The starting design is an 83-residue minibinder that rests against a helical face of its target, the lactose-specific EIIA component of the PTS system from Heyndrickxia.

Target: MNLFAFQLISKAGDSFSMMMEGLENAKAGNIVEAKKLMKDAKDTLNEAHKIHTELLVKEAQGETITYSPILVHAQDHMTKASLADIFINEQINLYQIIFEMKEGKVV

Starting design: SMSAKEFAQRLVEAVARAPEISPDEAARNVREASEELLRYAGGDKKKYDAVLAEIRKQAKKMPPFLRMLVENLADAYEELRNQ

Structure prediction before any mutation:
């Protein structure tokens, strides 16, 4: 059970790091790379959700799930990554508008 | 007619509600609140400044993670205002 918790933490953390890198690319005007990083971050987060679902299925099948602070911590990371996905995507949309306006100003 | 405070409140509420609803609903709510804010401000720097001040004021009352997300949005609106 602790293996699932560490996998969830790792996947959620990797996803969040990719989202933050995506945001930095958007701020620099690299919107295509930002969107690619957000797609990769979403795929990584979906892997974490799959692992979490497998844990719920095992619990529903009667396996005893040992409560641990590490599992609670892992769920917190997944929630934060899911929220970040929503908000960083909106931030990237805004930066895309900004850079499209700059292109219009030059042309 | 909504005020700068009301537009800021709609955005902050969309952020605060996001953990309690589906991701698709949360994304739609944030997008809608953002679009309405941009439509209200419409290139008017005074309106941008009023909304941004309210967003940052209300963000100070939020838990640290949500505050960071809202303040990052406010930074993007500020950059847009500077265009």
């Amino acid at each position: 059970m602790n293996l699932f918790a560490f996998q969830l933490i790792s996947k959620a953390g990797d996803s969040f790091s990719m989202m933050m890198e995506g945001l930095e690319n958007a701020k620099a005007g690299n919107i295509v790379e930002a969107k690619k990083l957000m797609k990769d971050a979403k795929d990584t987060l979906n892997e974490a959700h799959k692992i979490h679902t497998e844990l719920l299925v095992k619990e529903a099948q009667g396996e005893t799930i040992t409560y641990s602070p590490i599992l609670v911590h892992a769920q917190d990371h997944m929630t934060k990554a899911s929220l970040a996905d929503i908000f960083i995507n909106e931030q990237i949309n805004l930066y895309q508008i900004i850079f499209e306006m700059k292109e219009g100003k030059v042309v | 007619s909504m005020s700068a405070k009301e537009f800021a409140q709609r955005l902050v509420e969309a952020v605060a509600r996001a953990p309690e609803i589906s991701p698709d609903e949360a994304a739609r709510n944030v997008r809608e609140a953002s679009e309405e804010l941009l439509r209200y401000a419409g290139g008017d720097k005074k309106k941008y400044d009023a909304v941004l001040a309210e967003i940052r004021k209300q963000a100070k009352k939020m838990p640290p993670f949500l505050r960071m997300l809202v303040e990052n949005l406010a930074d993007a609106y500020e950059e847009l205002r500077n265009q």

Binder helices 1 and 2 meet target L83, I86, F87 and E90. Binder helix 4 runs from target F16 and K80 past L94 and Y95 to I98 and M101, and the binder's last residue reaches target K102 and K105.

All structures and binding changes here come from prediction, not experiment. Each trial edits the incumbent, the best design so far, and is compared with it. Edited positions always belong to the binder.

## Trial 1: helices 2 and 4

Q: What follows from S to T at position 34 and F to Y at position 65?

A: Computed binding goes down, so the starting design stays. T34 loses serine's hydrogen bond to target E90. Y65 keeps the ring's contacts with target F16, K80 and L83 and adds a hydrogen bond to the K80 backbone. Either edit could be responsible.

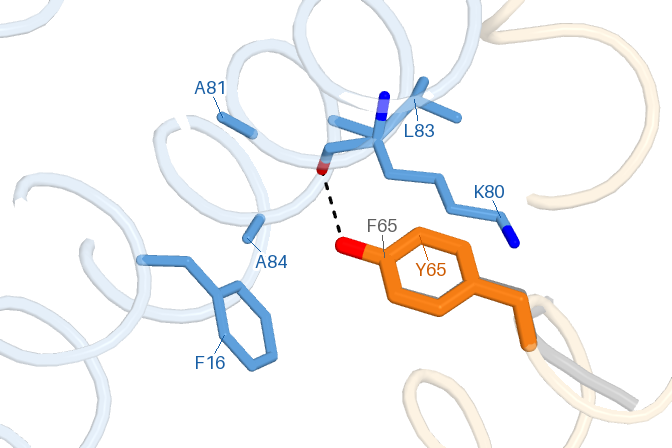
F to Y at position 65 near target F16, K80 and L83, with the old side chain gray, the new one orange and target residues blue. Each close-up shows one of several predicted models, with close polar atoms joined by dashes; the text goes by what most predictions agree on, which may be fewer bonds.

## Trial 2: helix 2

Q: How do A to W at position 26 and R to Y at position 31 fare?

A: They are predicted to be very harmful, and no reliable pose emerges. In the incumbent, A26 grazes target I86 and R31 lies against target E90. Two bulky rings may not fit here.

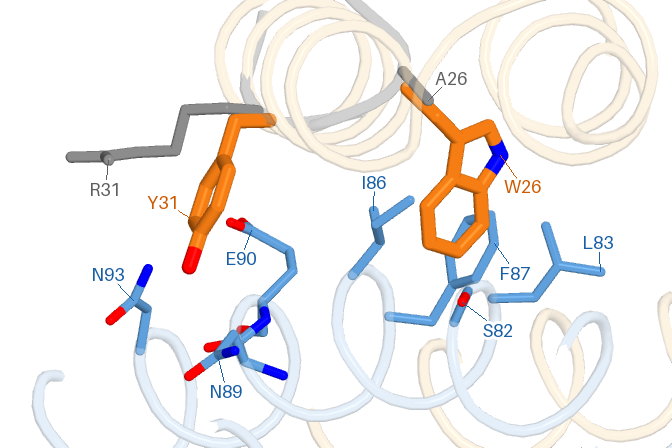
A to W at position 26 and R to Y at position 31, overlaid on the earlier pose near target I86 and E90.

## Trial 3: helix 4

Q: What about F to Y at position 65 with E to H at position 79?

A: This variant is expected to be a much weaker binder. Y65 again bonds to the backbone of target K80, but no longer rests on target F16. H79 keeps target Y95 and loses I98, so both ends of the helix give up nonpolar contact.

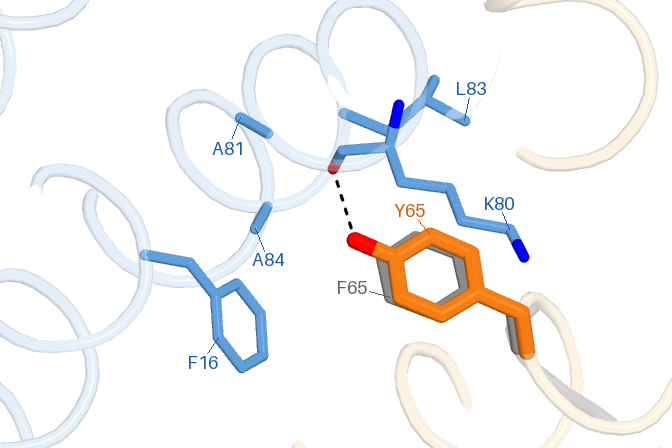
F to Y at position 65 beside target F16, K80 and L83.

## Trial 4: helix 4

Q: What comes of L to F at position 66 and N to E at position 72?

A: The pair is expected to reduce affinity. F66 settles against target L83, and E72 forms a salt bridge with target K27, where both old residues made only glancing contact. These gains leave the decline unexplained.

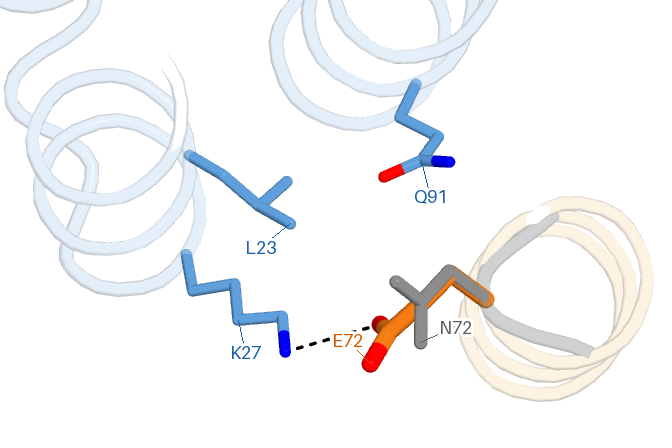
N to E at position 72 near target L23, K27 and Q91.

## Trial 5: helices 1 and 2

Q: How does the design take A to I at position 18 and V to K at position 30?

A: Computed binding falls sharply. I18 loses alanine's contact with target F87, while binder P19 and F65 leave target L83. K30 gains a salt bridge to target E90, but its charge may sit poorly beside nonpolar target I86 and F87.

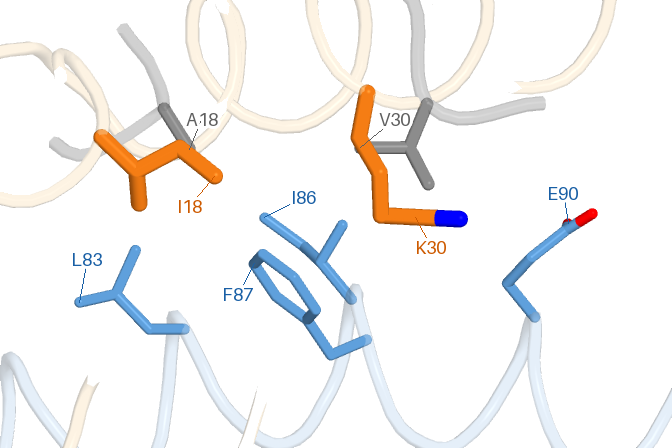
V to K at position 30 and A to I at position 18 among target L83, I86, F87 and E90.

## Trial 6: helices 1 and 4

Q: What happens with A to V at position 18 and D to W at position 75?

A: The pair is predicted to be harmless, but no improvement. V18 contacts target L83 and I86 instead of F87, which binder V70 and L73 now touch. W75 finds no lasting partner. The nonpolar contacts seem mostly to be redistributed.

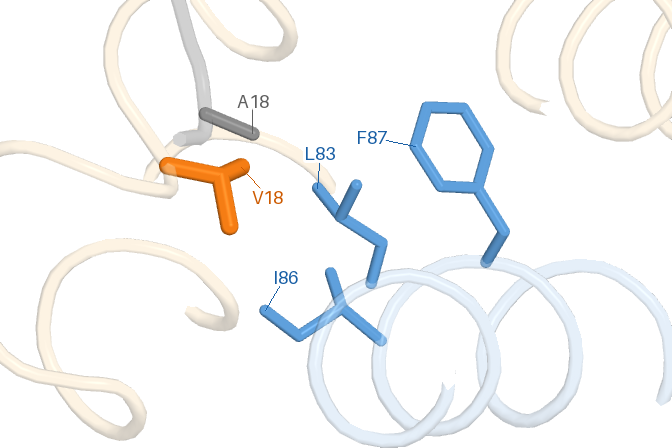
A to V at position 18 beside target L83, I86 and F87.

## Trial 7: helix 4 and the tail

Q: Do E to D at position 79 and Q to R at position 83 change anything?

A: Computed binding holds about steady, and the incumbent stays. D79 gives up target I98 but hydrogen-bonds to target Y95. R83 keeps only target M101, losing even the backbone hydrogen bond to target K105, which therefore appears dispensable here.

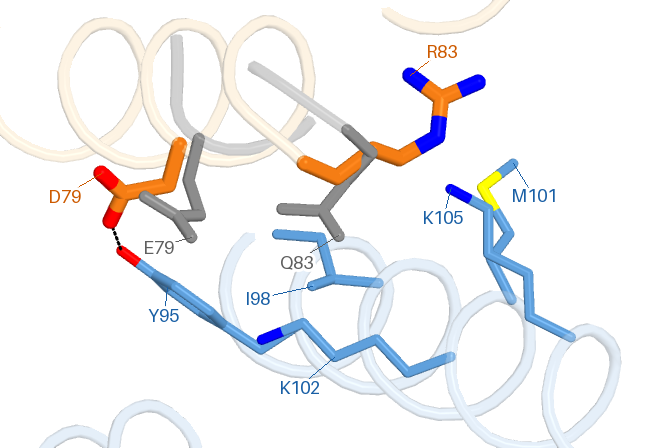
Q to R at position 83 and E to D at position 79 near target Y95, I98, M101 and K105.

## Trial 8: helix 4

Q: Where do N to G at position 72 and L to E at position 80 lead?

A: They are expected to reduce affinity greatly. E80 loses target M101 and puts a charge beside nonpolar target I98, while binder Q83 loses its bond to target K105. G72 hardly reaches the target, and glycine may also loosen the helix.

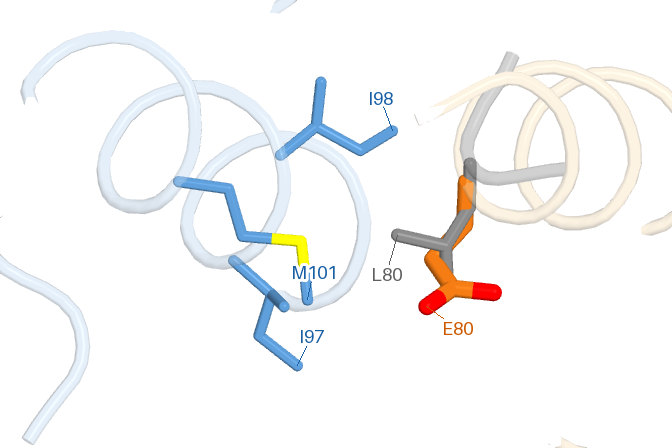
L to E at position 80 beside target I97, I98 and M101.

## Trial 9: helix 4

Q: What if F to Y at position 65 accompanies E to W at position 79?

A: A much weaker binder is expected, with a pose too uncertain to interpret. The edits disturb residues that lay against target F16 and I98 at opposite ends of the helix. Y65 has now appeared in three declines, though never alone.

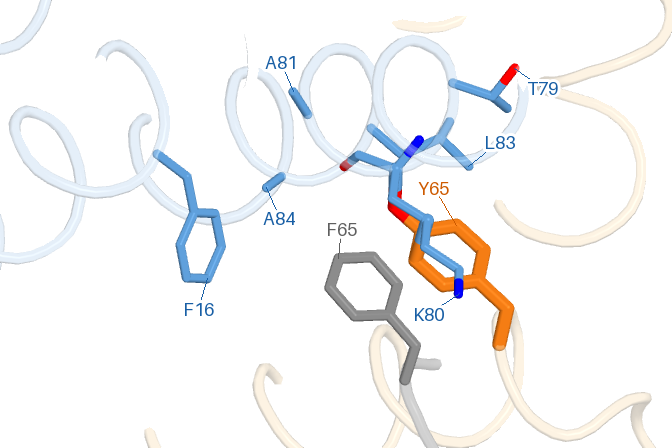
F to Y at position 65 near target F16, K80 and L83.

## Trial 10: helix 4

Q: How do N to E at position 72 and E to L at position 79 combine?

A: Computed binding drops steeply. E72 again pairs with target K27. L79, although nonpolar, loses target I98 and keeps only Y95, and binder Q83 loses its bond to target K105.

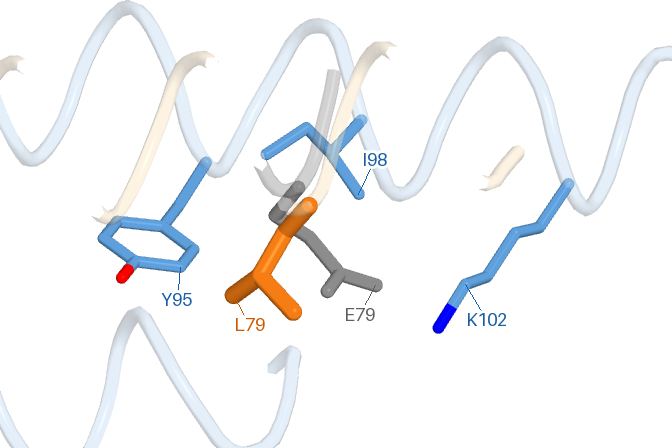
E to L at position 79 near target Y95, I98 and K102.

## Trial 11: helix 4 and the tail

Q: And N to E at position 72 with Q to F at position 83?

A: This is predicted to be strongly harmful. F83 still lies against target I98, M101 and K102, without the backbone bond to K105. The salt bridge from E72 to target K27 returns, and has yet to accompany an improvement.

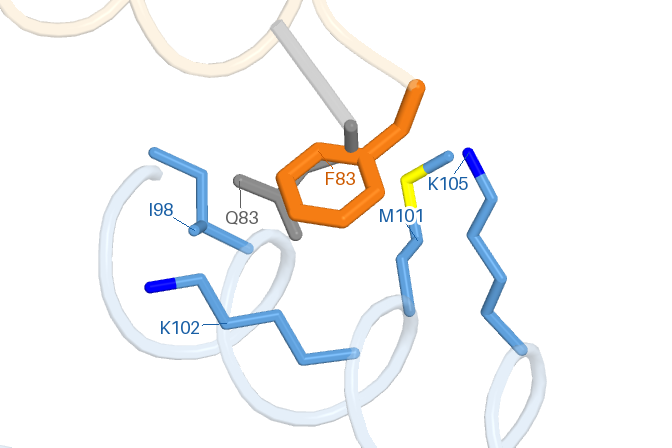
Q to F at position 83 beside target I98, M101, K102 and K105.

## Trial 12: helix 2

Q: What results from A to F at position 27 and R to S at position 31?

A: The variant is expected to bind far more weakly. F27 gains contact with target I86 and E90, and S31 hydrogen-bonds to E90, but binder L69 leaves target L83. Removing a positive charge beside that glutamate may be costly, as may the ring's bulk.

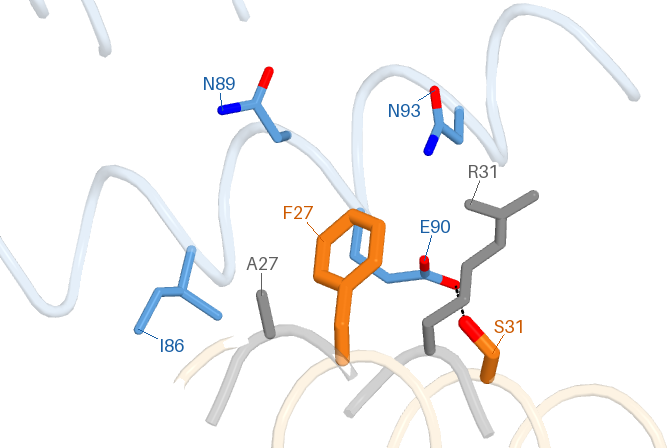
A to F at position 27 and R to S at position 31 near target I86, E90 and N93.

## Trial 13: helix 4 and the tail

Q: How do Y to F at position 77 and Q to L at position 83 fare?

A: They are expected to enhance affinity, and this variant becomes the incumbent. F77 stays on target L94, and binder L83 keeps glutamine's contacts with target I98, M101, K102 and K105. Binder A26 gains target I86, while binder L69 loses target L83. Shedding polar groups plausibly suits this greasy patch, though neither edit is tested alone.

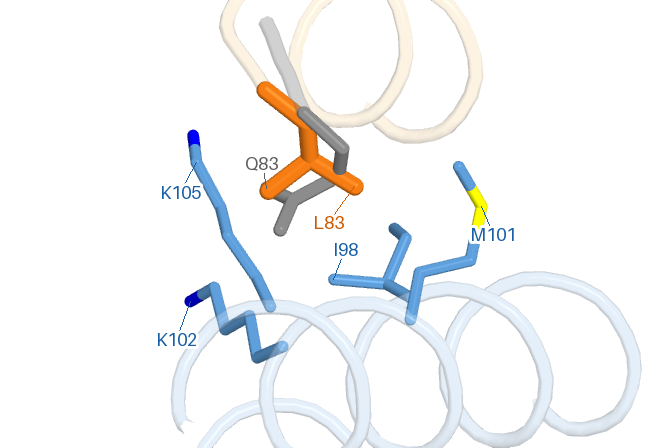
Q to L at position 83 beside target I98, M101, K102 and K105.

## Trial 14: helix 1

Q: What follows from A to R at position 18 and P to V at position 19?

A: Computed binding goes far down, and the binder cannot be placed with confidence. In the incumbent these residues touch target F87 and L83, a nonpolar surface that may not accommodate a long, charged arginine.

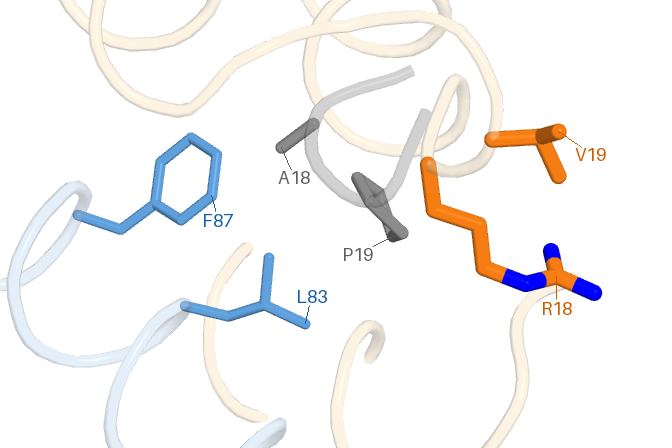
A to R at position 18 and P to V at position 19, overlaid on the earlier pose near target L83 and F87.

## Trial 15: helices 2 and 4

Q: What about S to N at position 34 with L to F at position 80?

A: Predicted affinity is essentially unchanged, so neither edit is kept. F80 spreads from target I98 onto L94, I97 and M101, while N34 trades the hydrogen bond to target E90 for contact with L94. Gain and loss may cancel.

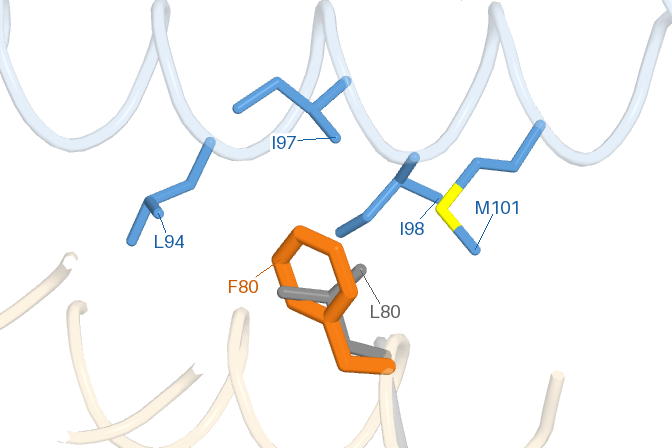
L to F at position 80 among target L94, I97, I98 and M101.

## Trial 16: helix 4

Q: How does the design take L to K at position 69 and D to Q at position 75?

A: The pair is predicted to be very harmful and yields no trustworthy pose. D75 only skims target Y95, whereas L69 rests on target F87, making a charge at position 69 the likelier cause.

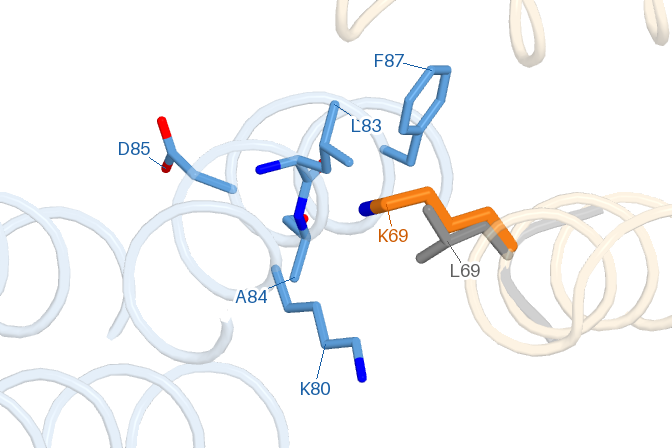
L to K at position 69, overlaid on the earlier pose near target L83, A84 and F87.

## Trial 17: helices 2 and 4

Q: What comes of R to L at position 31 and N to H at position 72?

A: They are expected to reduce affinity substantially. H72 gains contact with target L23 and Q91, but L31 loses the incumbent's salt bridge to target E90 and contact with N93. Binder A26 and V30 also lose contacts, suggesting that arginine helps seat helix 2.

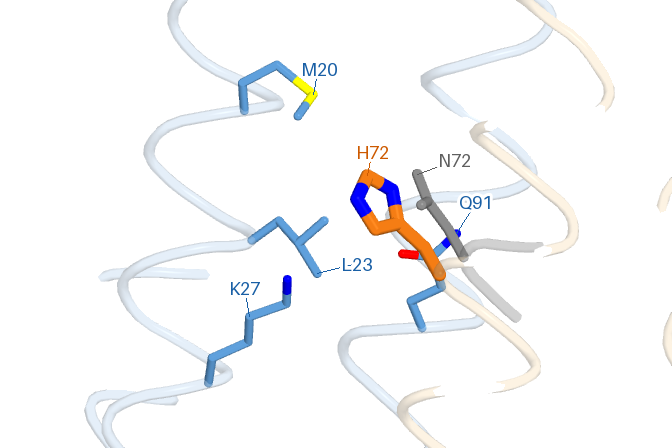
N to H at position 72 near target L23 and Q91.

## Trial 18: helix 4

Q: Where do L to M at position 69 and N to Y at position 82 lead?

A: The variant is expected to be a stronger binder and becomes the incumbent. M69 keeps target F87, adds F16 and A84, and makes a backbone hydrogen bond to target Q91. Binder F65 and L66 gain contacts too. Position 82 has no stable target contact before or after, so flexible methionine filling a nonpolar hollow is the likelier, though unisolated, explanation.

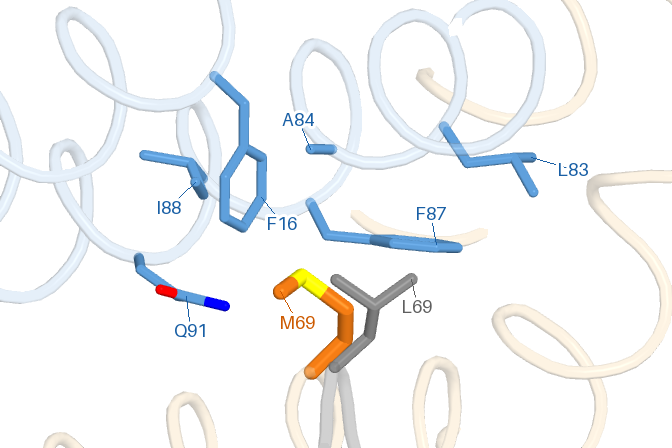
L to M at position 69 among target F16, A84, F87 and Q91.

## Trial 19: helices 2 and 4

Q: What happens with P to Y at position 23 and A to S at position 76?

A: Computed binding goes down, and the incumbent stays. Y23 hydrogen-bonds to target D85, and S76 to target Q91 and Y95. However, binder F65 leaves target F16 and A84, and M69 loses its bond to Q91. The new bonds may come at the cost of that fit.

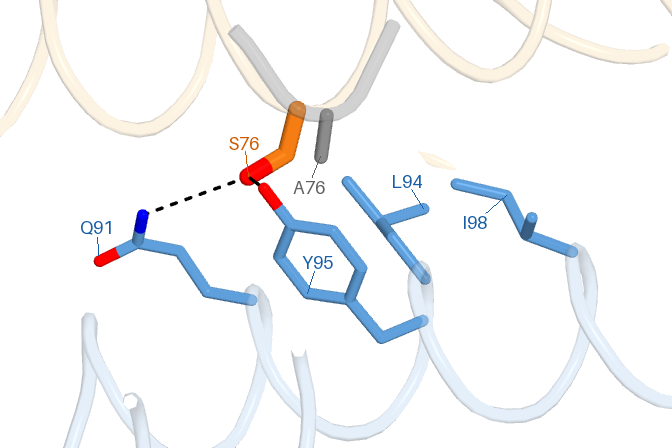
A to S at position 76 near target Q91, L94 and Y95.

## What the target wants

The overall best design comes from trial 18 and carries binder F77, L83, M69 and Y82. It is expected to be a much stronger binder than the start, with a confidently modelled interface.

Final design: SMSAKEFAQRLVEAVARAPEISPDEAARNVREASEELLRYAGGDKKKYDAVLAEIRKQAKKMPPFLRMMVENLADAFEELRYL

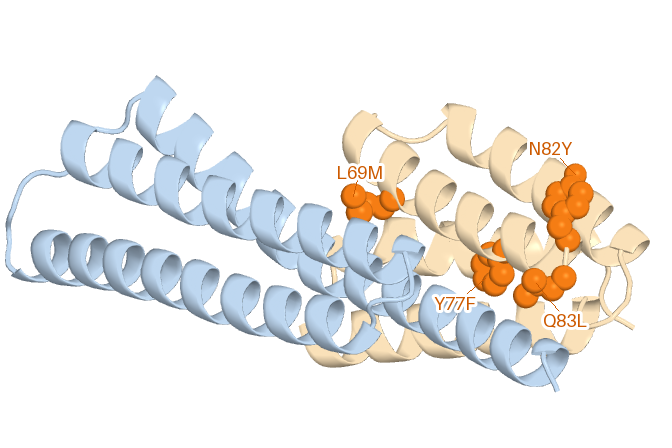
The final complex, with the target pale blue, the binder pale orange and side chains that differ from the start as orange spheres.

Because every trial pairs two edits, lessons about single positions remain inferences. The predictions favor nonpolar coverage of two patches. Around target F16, L83 and F87, that means binder F65 and M69, supported by V15, V30 and a small residue at position 18. Along target L94, I98 and M101, it means binder A76, F77, leucine or phenylalanine at position 80, and leucine at position 83.

Between the patches, target E90 appears to want binder R31, with S34 as a hydrogen-bond partner. Every replacement of R31 accompanies a large predicted loss, and only an acidic replacement is tolerated at binder position 79.

The predictions disfavor designs with new charges at binder positions 18, 30, 69 or 80, large rings at 26 or 27, tyrosine at 65 or glutamate at 72. They favor preserving the nonpolar fit over adding hydrogen bonds or salt bridges for their own sake.